The target is a bacterial HEPN domain-containing protein.

Target sequence: MKKQAKAWLNSARDDLGVVEEIINRDDLTHMVAFHCQQAVEKSFKAVLEEYEQAVPRVHDLITLRHQIEKYIRLEVESDLLNQLNELYIDARYPSDFGLLPGGKPPKELAQKMHHLARKICETIEQS

Starting minibinder sequence: QLYTGGIYAREEEFTAAELELLRRLARLIREALGDDIEIYAAKWRNLWGPPDEEGAVYINIYVYRPDEDGDLDLIARFRVREQ

Backbone model:
Amino acid sequence: MKKQAKAWLNSARDDLGVVEEIINRDDLTHMVAFHCQQAVEKSFKAVLEEYEQAVPRVHDLITLRHQIEKYIRLEVESDLLNQLNELYIDARYPSDFGLLPGGKPPKELAQKMHHLARKICETIEQS
Amino acid sequence: QLYTGGIYAREEEFTAAELELLRRLARLIREALGDDIEIYAAKWRNLWGPPDEEGAVYINIYVYRPDEDGDLDLIARFRVREQ
């Protein structure tokens, strides 16, 4: 694995480390989602770093998933990935939809996002 | 396939009618915003949010414009509820 691809994965692991410290906090589920999005984004960028000449400065998980599918086989729950992507986009690009009336995601959803992010990172590390 | 008629989409997630609609929409978007854009679509079920939106199936369209550094800036997002 290229040095820069490993650097992406190490950074992804840092985000997962934050998630693991706060996963049991009912009041921080939005921060769990944020760091899970970052871990997945960096894991996908590690794949692009390994197999391509340039890694785009993209945050969108749907775009990144489309770009890595030709290099690795990755089983990802699409609805969950899209939900994670939308939570990040709402935070980054404030609009009339920027603050959800419900506030923070439910703890069960945050836990599923953590499992997804960890599984993606592990799969890419072992590839 | 990942590319269909000017839009990036996982074709297996869409019906043929939806793909044709996406191609028409991509043409209209490029007419309005120019050709220096990237357009992506995803079909998904919303897992959480306001009660009237939970469980709804959406097709999202994302329009990006590359900046000087090669980053993709989101310049438009459309969300269409599956009929």

All structures and outcomes here are model predictions, and none has been checked by experiment.

With arginine 10 changed to phenylalanine, the binder's predicted affinity rises sharply. Arg10, in a loop, forms a salt bridge with target Glu69 but sits near the like-charged target Arg65. Phe10 packs against both, and against target His66, so the gain probably comes from replacing repulsion with a broad ring contact. Binder Glu13 also gains bonds to target Arg65 and Ser78, and the backbone of binder Ala41 to His66. This candidate becomes the parent sequence.

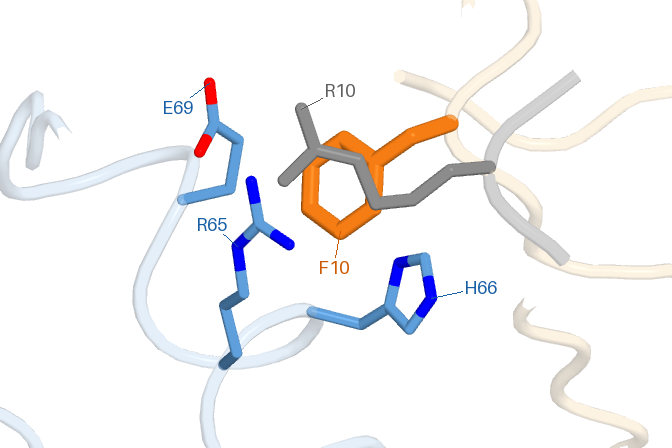
Arginine 10 to phenylalanine beside target Arg65, His66 and Glu69, with the old side chain gray, the new one orange and target residues blue. Dashes in these pictures mark polar contacts in a single prediction; the description keeps to bonds found in a majority of the models.

A candidate combining alanine 9 to valine, threonine 15 to glutamate and valine 57 to isoleucine is predicted to bind better than the parent sequence. Position 9 only grazes target His66 before and after, and the other two make no lasting target contact. Binder Gln1 newly rests against His66, but the contacts do not single out a responsible swap. All three are carried forward.

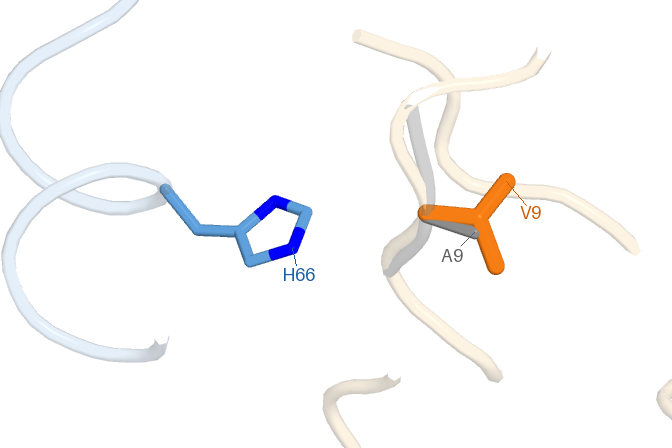
Alanine 9 to valine near target His66.

With tyrosine 40 to tryptophan and asparagine 46 to phenylalanine, predicted affinity sinks far below that of the parent sequence. In the parent's third strand, Tyr40 lies against target Thr63 and His66, and Asn46 hydrogen-bonds to target Gln83. The candidate cannot be placed reliably on the target. Crowding by the larger ring or loss of the polar bond could be responsible, and neither swap is kept.

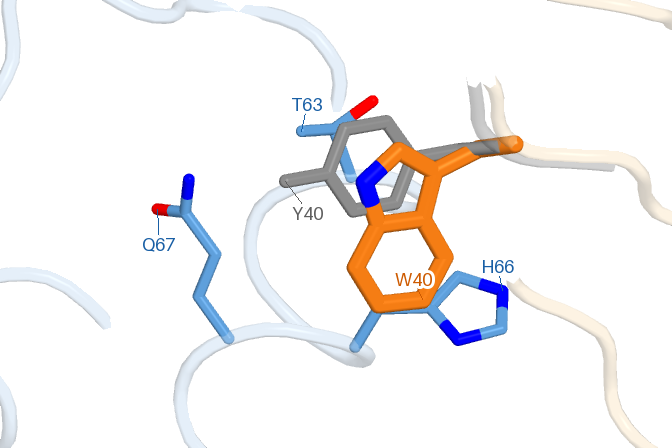
Tyrosine 40 to tryptophan, overlaid on the earlier design's pose, with target Thr63, His66 and Gln67.

Changing leucine 72 to isoleucine greatly lowers predicted affinity. Both side chains, in the fifth strand, touch target Val58, but binder Tyr8 and Ala41 lose their contacts with target His66. Branching closer to the backbone may alter how the sheet sits on the target. Leucine stays.

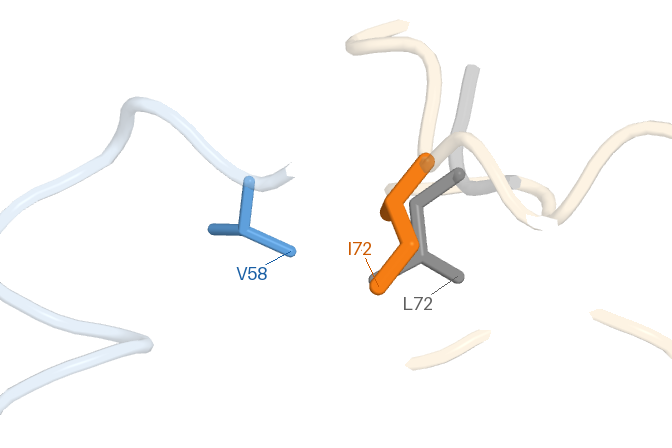
Leucine 72 to isoleucine by target Val58, with the old binder overlaid on the new pose.

Together, glutamine 1 to threonine, glutamate 13 to alanine and alanine 42 to methionine appear strongly unfavorable to predicted binding. In the parent sequence, Gln1 contacts target His66 and Glu69, Glu13 hydrogen-bonds to target Ser78, and Ala42 brushes target Ile62 and Asn82. The candidate has no dependable modelled position, so shortened polar side chains and added bulk both remain suspects. It is set aside.

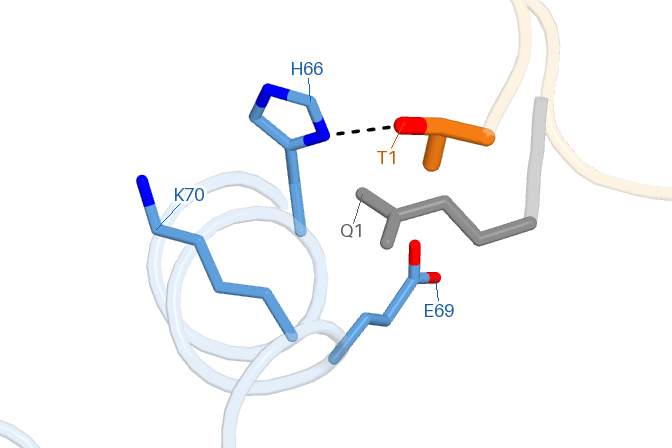
Glutamine 1 to threonine near target His66, Glu69 and Lys70.

With arginine 45 changed to tryptophan and asparagine 46 to glutamine, computed affinity falls. The backbone hydrogen bond from position 45 to target Asp79 disappears, as does the bond from position 46 to target Gln83, which both new residues merely skim. Binder Leu47 also leaves target Asp79 and Leu80. New contacts nearby apparently fail to compensate, and the parent sequence stands.

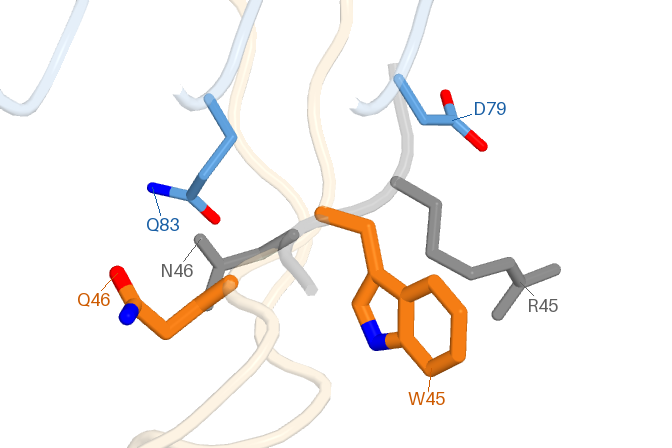
Arginine 45 to tryptophan and asparagine 46 to glutamine, with target Asp79 and Gln83.

The candidate carrying valine 9 to histidine and arginine 77 to phenylalanine is predicted to bind far worse than the parent sequence. Val9 has only a glancing contact with target His66, while Arg77 lies against target Ile89. A ring might seem suited to isoleucine, but no trustworthy complex emerges to show what either swap does. Both are dropped.

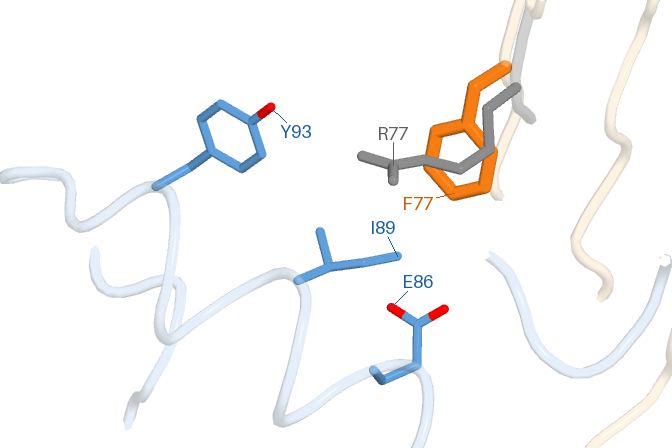
Arginine 77 to phenylalanine near target Glu86, Ile89 and Tyr93.

After glutamine 1 to asparagine, predicted affinity stays about level with the parent sequence. The shorter amide keeps the hydrogen bond to the backbone of target His66 and the packing against target Glu69. It trades packing on His66 for further hydrogen bonds to these residues, apparently an even exchange. Gln1 is retained.

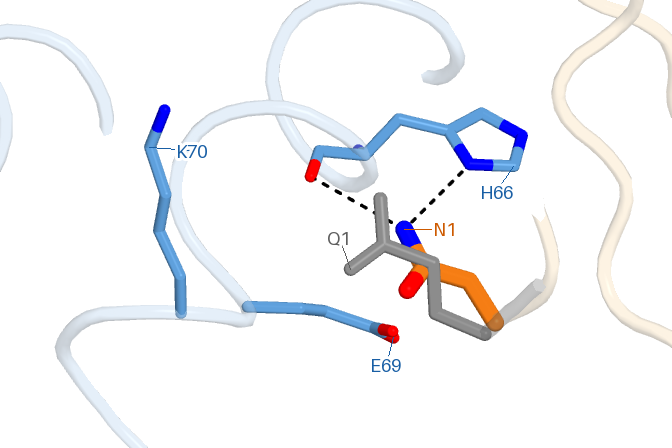
Glutamine 1 to asparagine beside target His66, Glu69 and Lys70.

Introducing asparagine 46 to arginine and asparagine 60 to aspartate raises predicted affinity. Position 46 gives up its hydrogen bond to target Gln83 and instead lies against target Glu86, forming a salt bridge. Position 60, in the fourth strand, loses its own bond to Glu86. A long cationic side chain plausibly suits this acidic spot, though the swaps are not tried separately. Both enter the parent sequence.

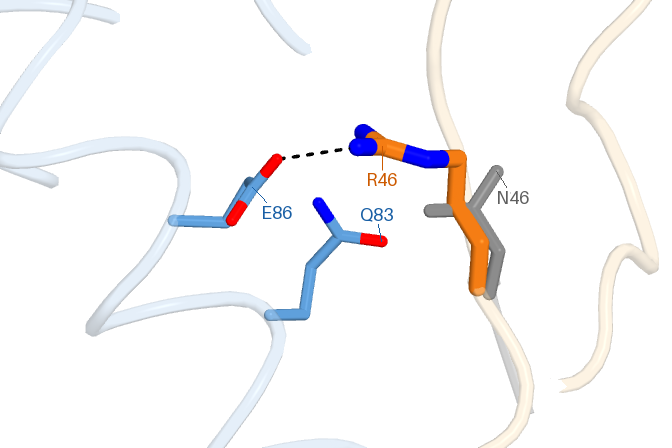
Asparagine 46 to arginine, with target Gln83 and Glu86.

The combination of glutamate 13 to aspartate, tryptophan 44 to phenylalanine and proline 50 to alanine looks very unfavorable to computed binding. Asp13 loses the hydrogen bond to target Ser78. Trp44 spans target Asn82, Gln83 and Glu86, whereas Phe44 covers only Asn82, and Ala50 gives up the contact with target Pro101. Each smaller side chain presumably contributes less to the interface, but their shares of the loss are unknown. None is kept.

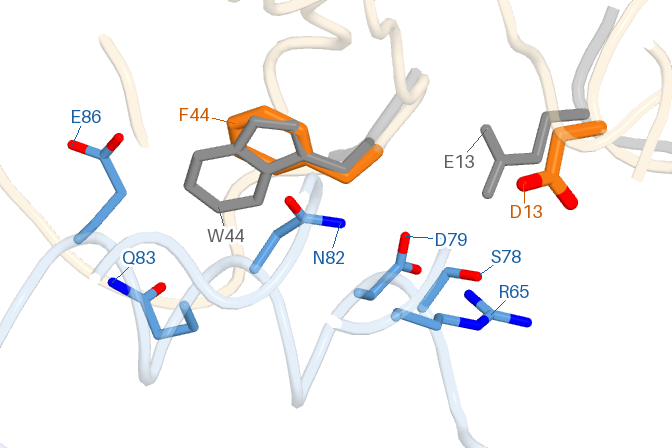
Tryptophan 44 to phenylalanine and glutamate 13 to aspartate, with target Arg65, Ser78, Asp79, Asn82, Gln83 and Glu86.

With alanine 42 changed to histidine and lysine 43 to phenylalanine, modelled affinity drops steeply. His42 fits against target Ile62 and hydrogen-bonds to target Asn82, which alanine only brushes, while position 43 remains marginal. However, binder Tyr62 loses target Ile62 and Asn85, and binder Ala41 loses its bond to target His66. The added bulk may displace useful neighbors, and the candidate is discarded.

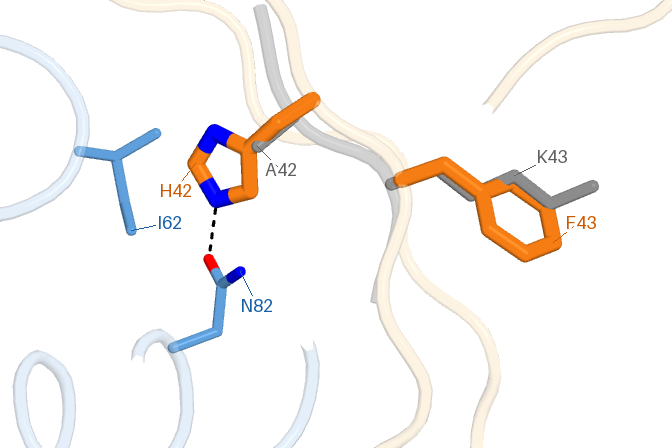
Alanine 42 to histidine and lysine 43 to phenylalanine, with target Ile62 and Asn82.

The leucine 47 to lysine candidate is expected to bind less well than the parent sequence. This loop position keeps its contacts with target Asp79 and Gln83 but loses target Leu80. Lysine forms no salt bridge with Asp79, suggesting that the site rewards hydrophobic packing more than charge. Leucine remains.

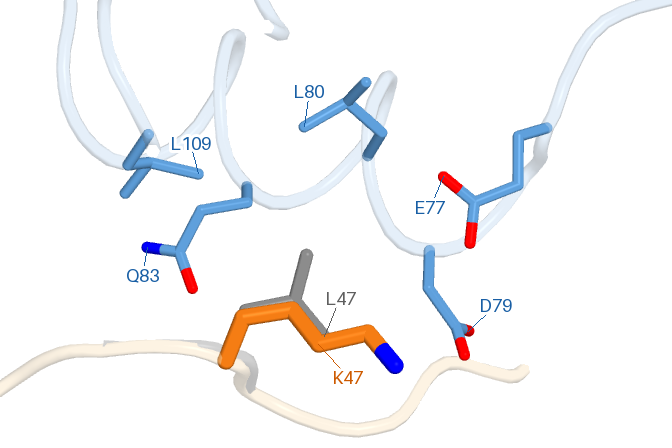
Leucine 47 to lysine among target Glu77, Asp79, Leu80, Gln83 and Leu109.

With tyrosine 64 to lysine, predicted affinity slips below that of the parent sequence. Tyr64, in the fourth strand, lies against target Val58 and Thr63 and hydrogen-bonds to target Asp60. Lysine only grazes Val58, and binder Gln1 loses contacts with target His66 and Glu69. A flexible chain seems a poor substitute for a ring with a polar tip, so tyrosine stays.

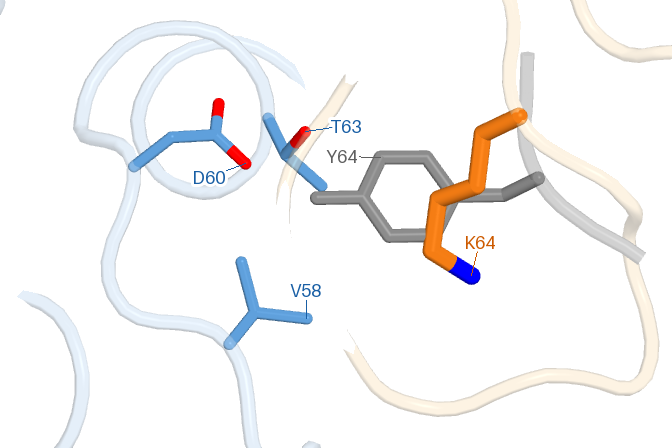
Tyrosine 64 to lysine beside target Val58, Asp60 and Thr63.

Introducing glutamate 31 to glycine, tyrosine 64 to lysine and glutamate 82 to leucine markedly lowers computed affinity. The binder shifts, Lys64 makes no lasting target contact, and binder Gln1 and Tyr8 lose interactions with target His66. Positions 31 and 82 lack stable target contacts throughout, yet the loss exceeds that from Lys64 alone. Their effect is probably indirect, perhaps through glycine loosening the binder's helix. The parent sequence is unchanged.

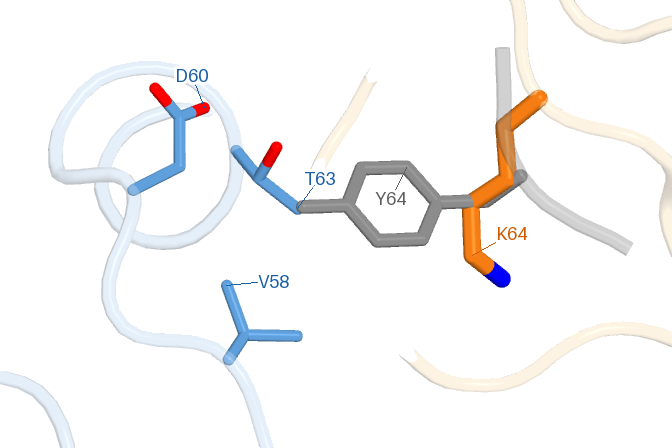
Tyrosine 64 to lysine, with target Val58, Asp60 and Thr63.

Taken together, tyrosine 8 to phenylalanine, alanine 41 to valine and tyrosine 64 to phenylalanine seem highly unfavorable to predicted binding. Position 8 loosens its contact with target His66, although Val41 keeps the backbone bond there. Phe64 still touches target Thr63 but loses Val58 and, lacking a hydroxyl, the bond to Asp60. The tyrosine hydroxyls may help position their rings, but no swap is isolated and none is adopted.

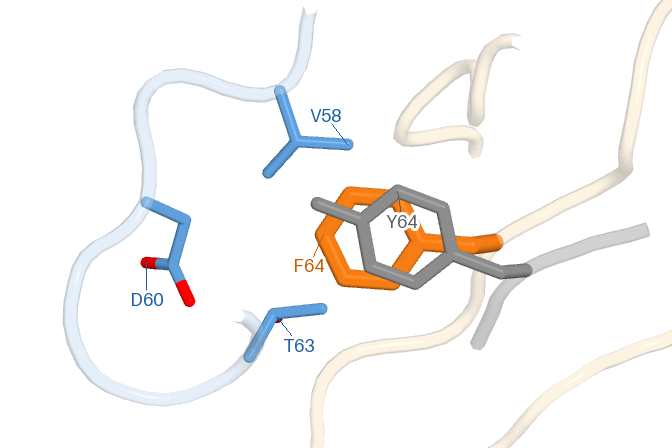
Tyrosine 64 to phenylalanine near target Val58, Asp60 and Thr63.

With glutamate 13 changed to methionine, predicted affinity declines. Methionine has similar length but does not reproduce the hydrogen bond to target Ser78. Together with the alanine and aspartate candidates, this suggests that the position needs both reach and a polar tip. Glutamate is kept.

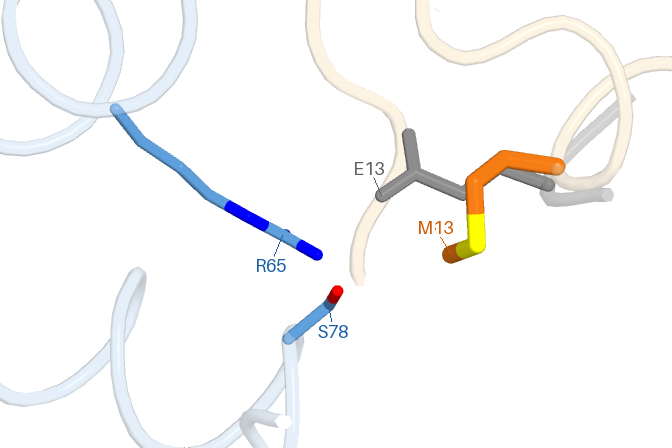
Glutamate 13 to methionine beside target Arg65 and Ser78.

The proline 50 to glycine candidate is computed to bind worse than the parent sequence. Proline rests against target Pro101, whereas glycine only skims target Leu99 and Leu100, and binder Arg77 loses a salt bridge to target Glu86. As with alanine here, the ring contact vanishes, and the loop probably becomes more flexible. Proline stays.

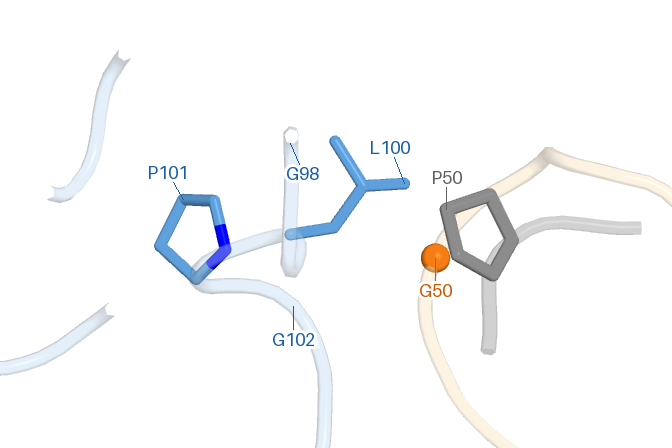
Proline 50 to glycine near target Gly98, Leu100, Pro101 and Gly102.

The best design overall carries Val9, Phe10, Glu15, Arg46, Ile57 and Asp60. It is predicted to bind far better than the starting design, with a confidently modelled interface.

Final sequence: QLYTGGIYVFEEEFEAAELELLRRLARLIREALGDDIEIYAAKWRRLWGPPDEEGAIYIDIYVYRPDEDGDLDLIARFRVREQ

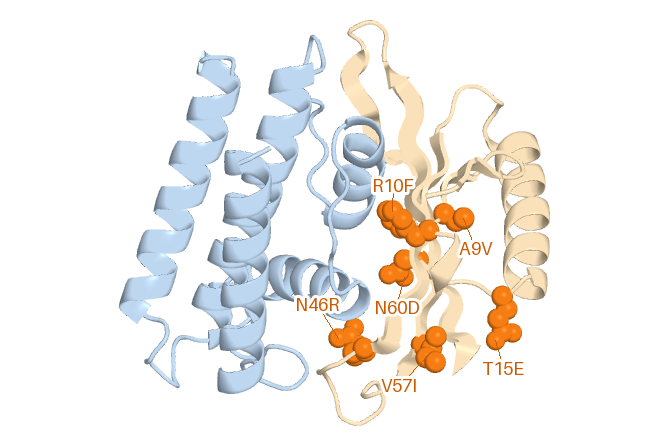
The final complex, with the target pale blue, the binder pale orange and side chains that differ from the start as orange spheres.

The predictions favor aromatic packing around target His66, supplied by binder Tyr8, Phe10 and Tyr40, with an amide at position 1 and no positive charge at position 10 beside target Arg65. Binder Glu13 provides the reach and polarity for target Ser78. Binder Tyr64 and Leu72 cover target Val58, with the tyrosine also bonding to target Asp60.

Along the target helix from Asp79 to Leu87, the models favor large hydrophobic residues, binder Trp44, Leu47 and Trp48, although Trp48 itself is never varied. Trp48 and Pro50 extend this contact onto the target loop from Pro101 to Pro106. Charges pair best with their opposites: binder Arg46, Arg77 and Arg79 meet target Glu86, and binder Asp67 and Asp71 meet target Arg57.

The predictions disfavor lysine at binder positions 47 and 64, isoleucine at 72, methionine at 13 and glycine at 50. Less certainly, because those swaps come in combinations, they also argue against added bulk at positions 40 to 43 and a smaller ring at 44.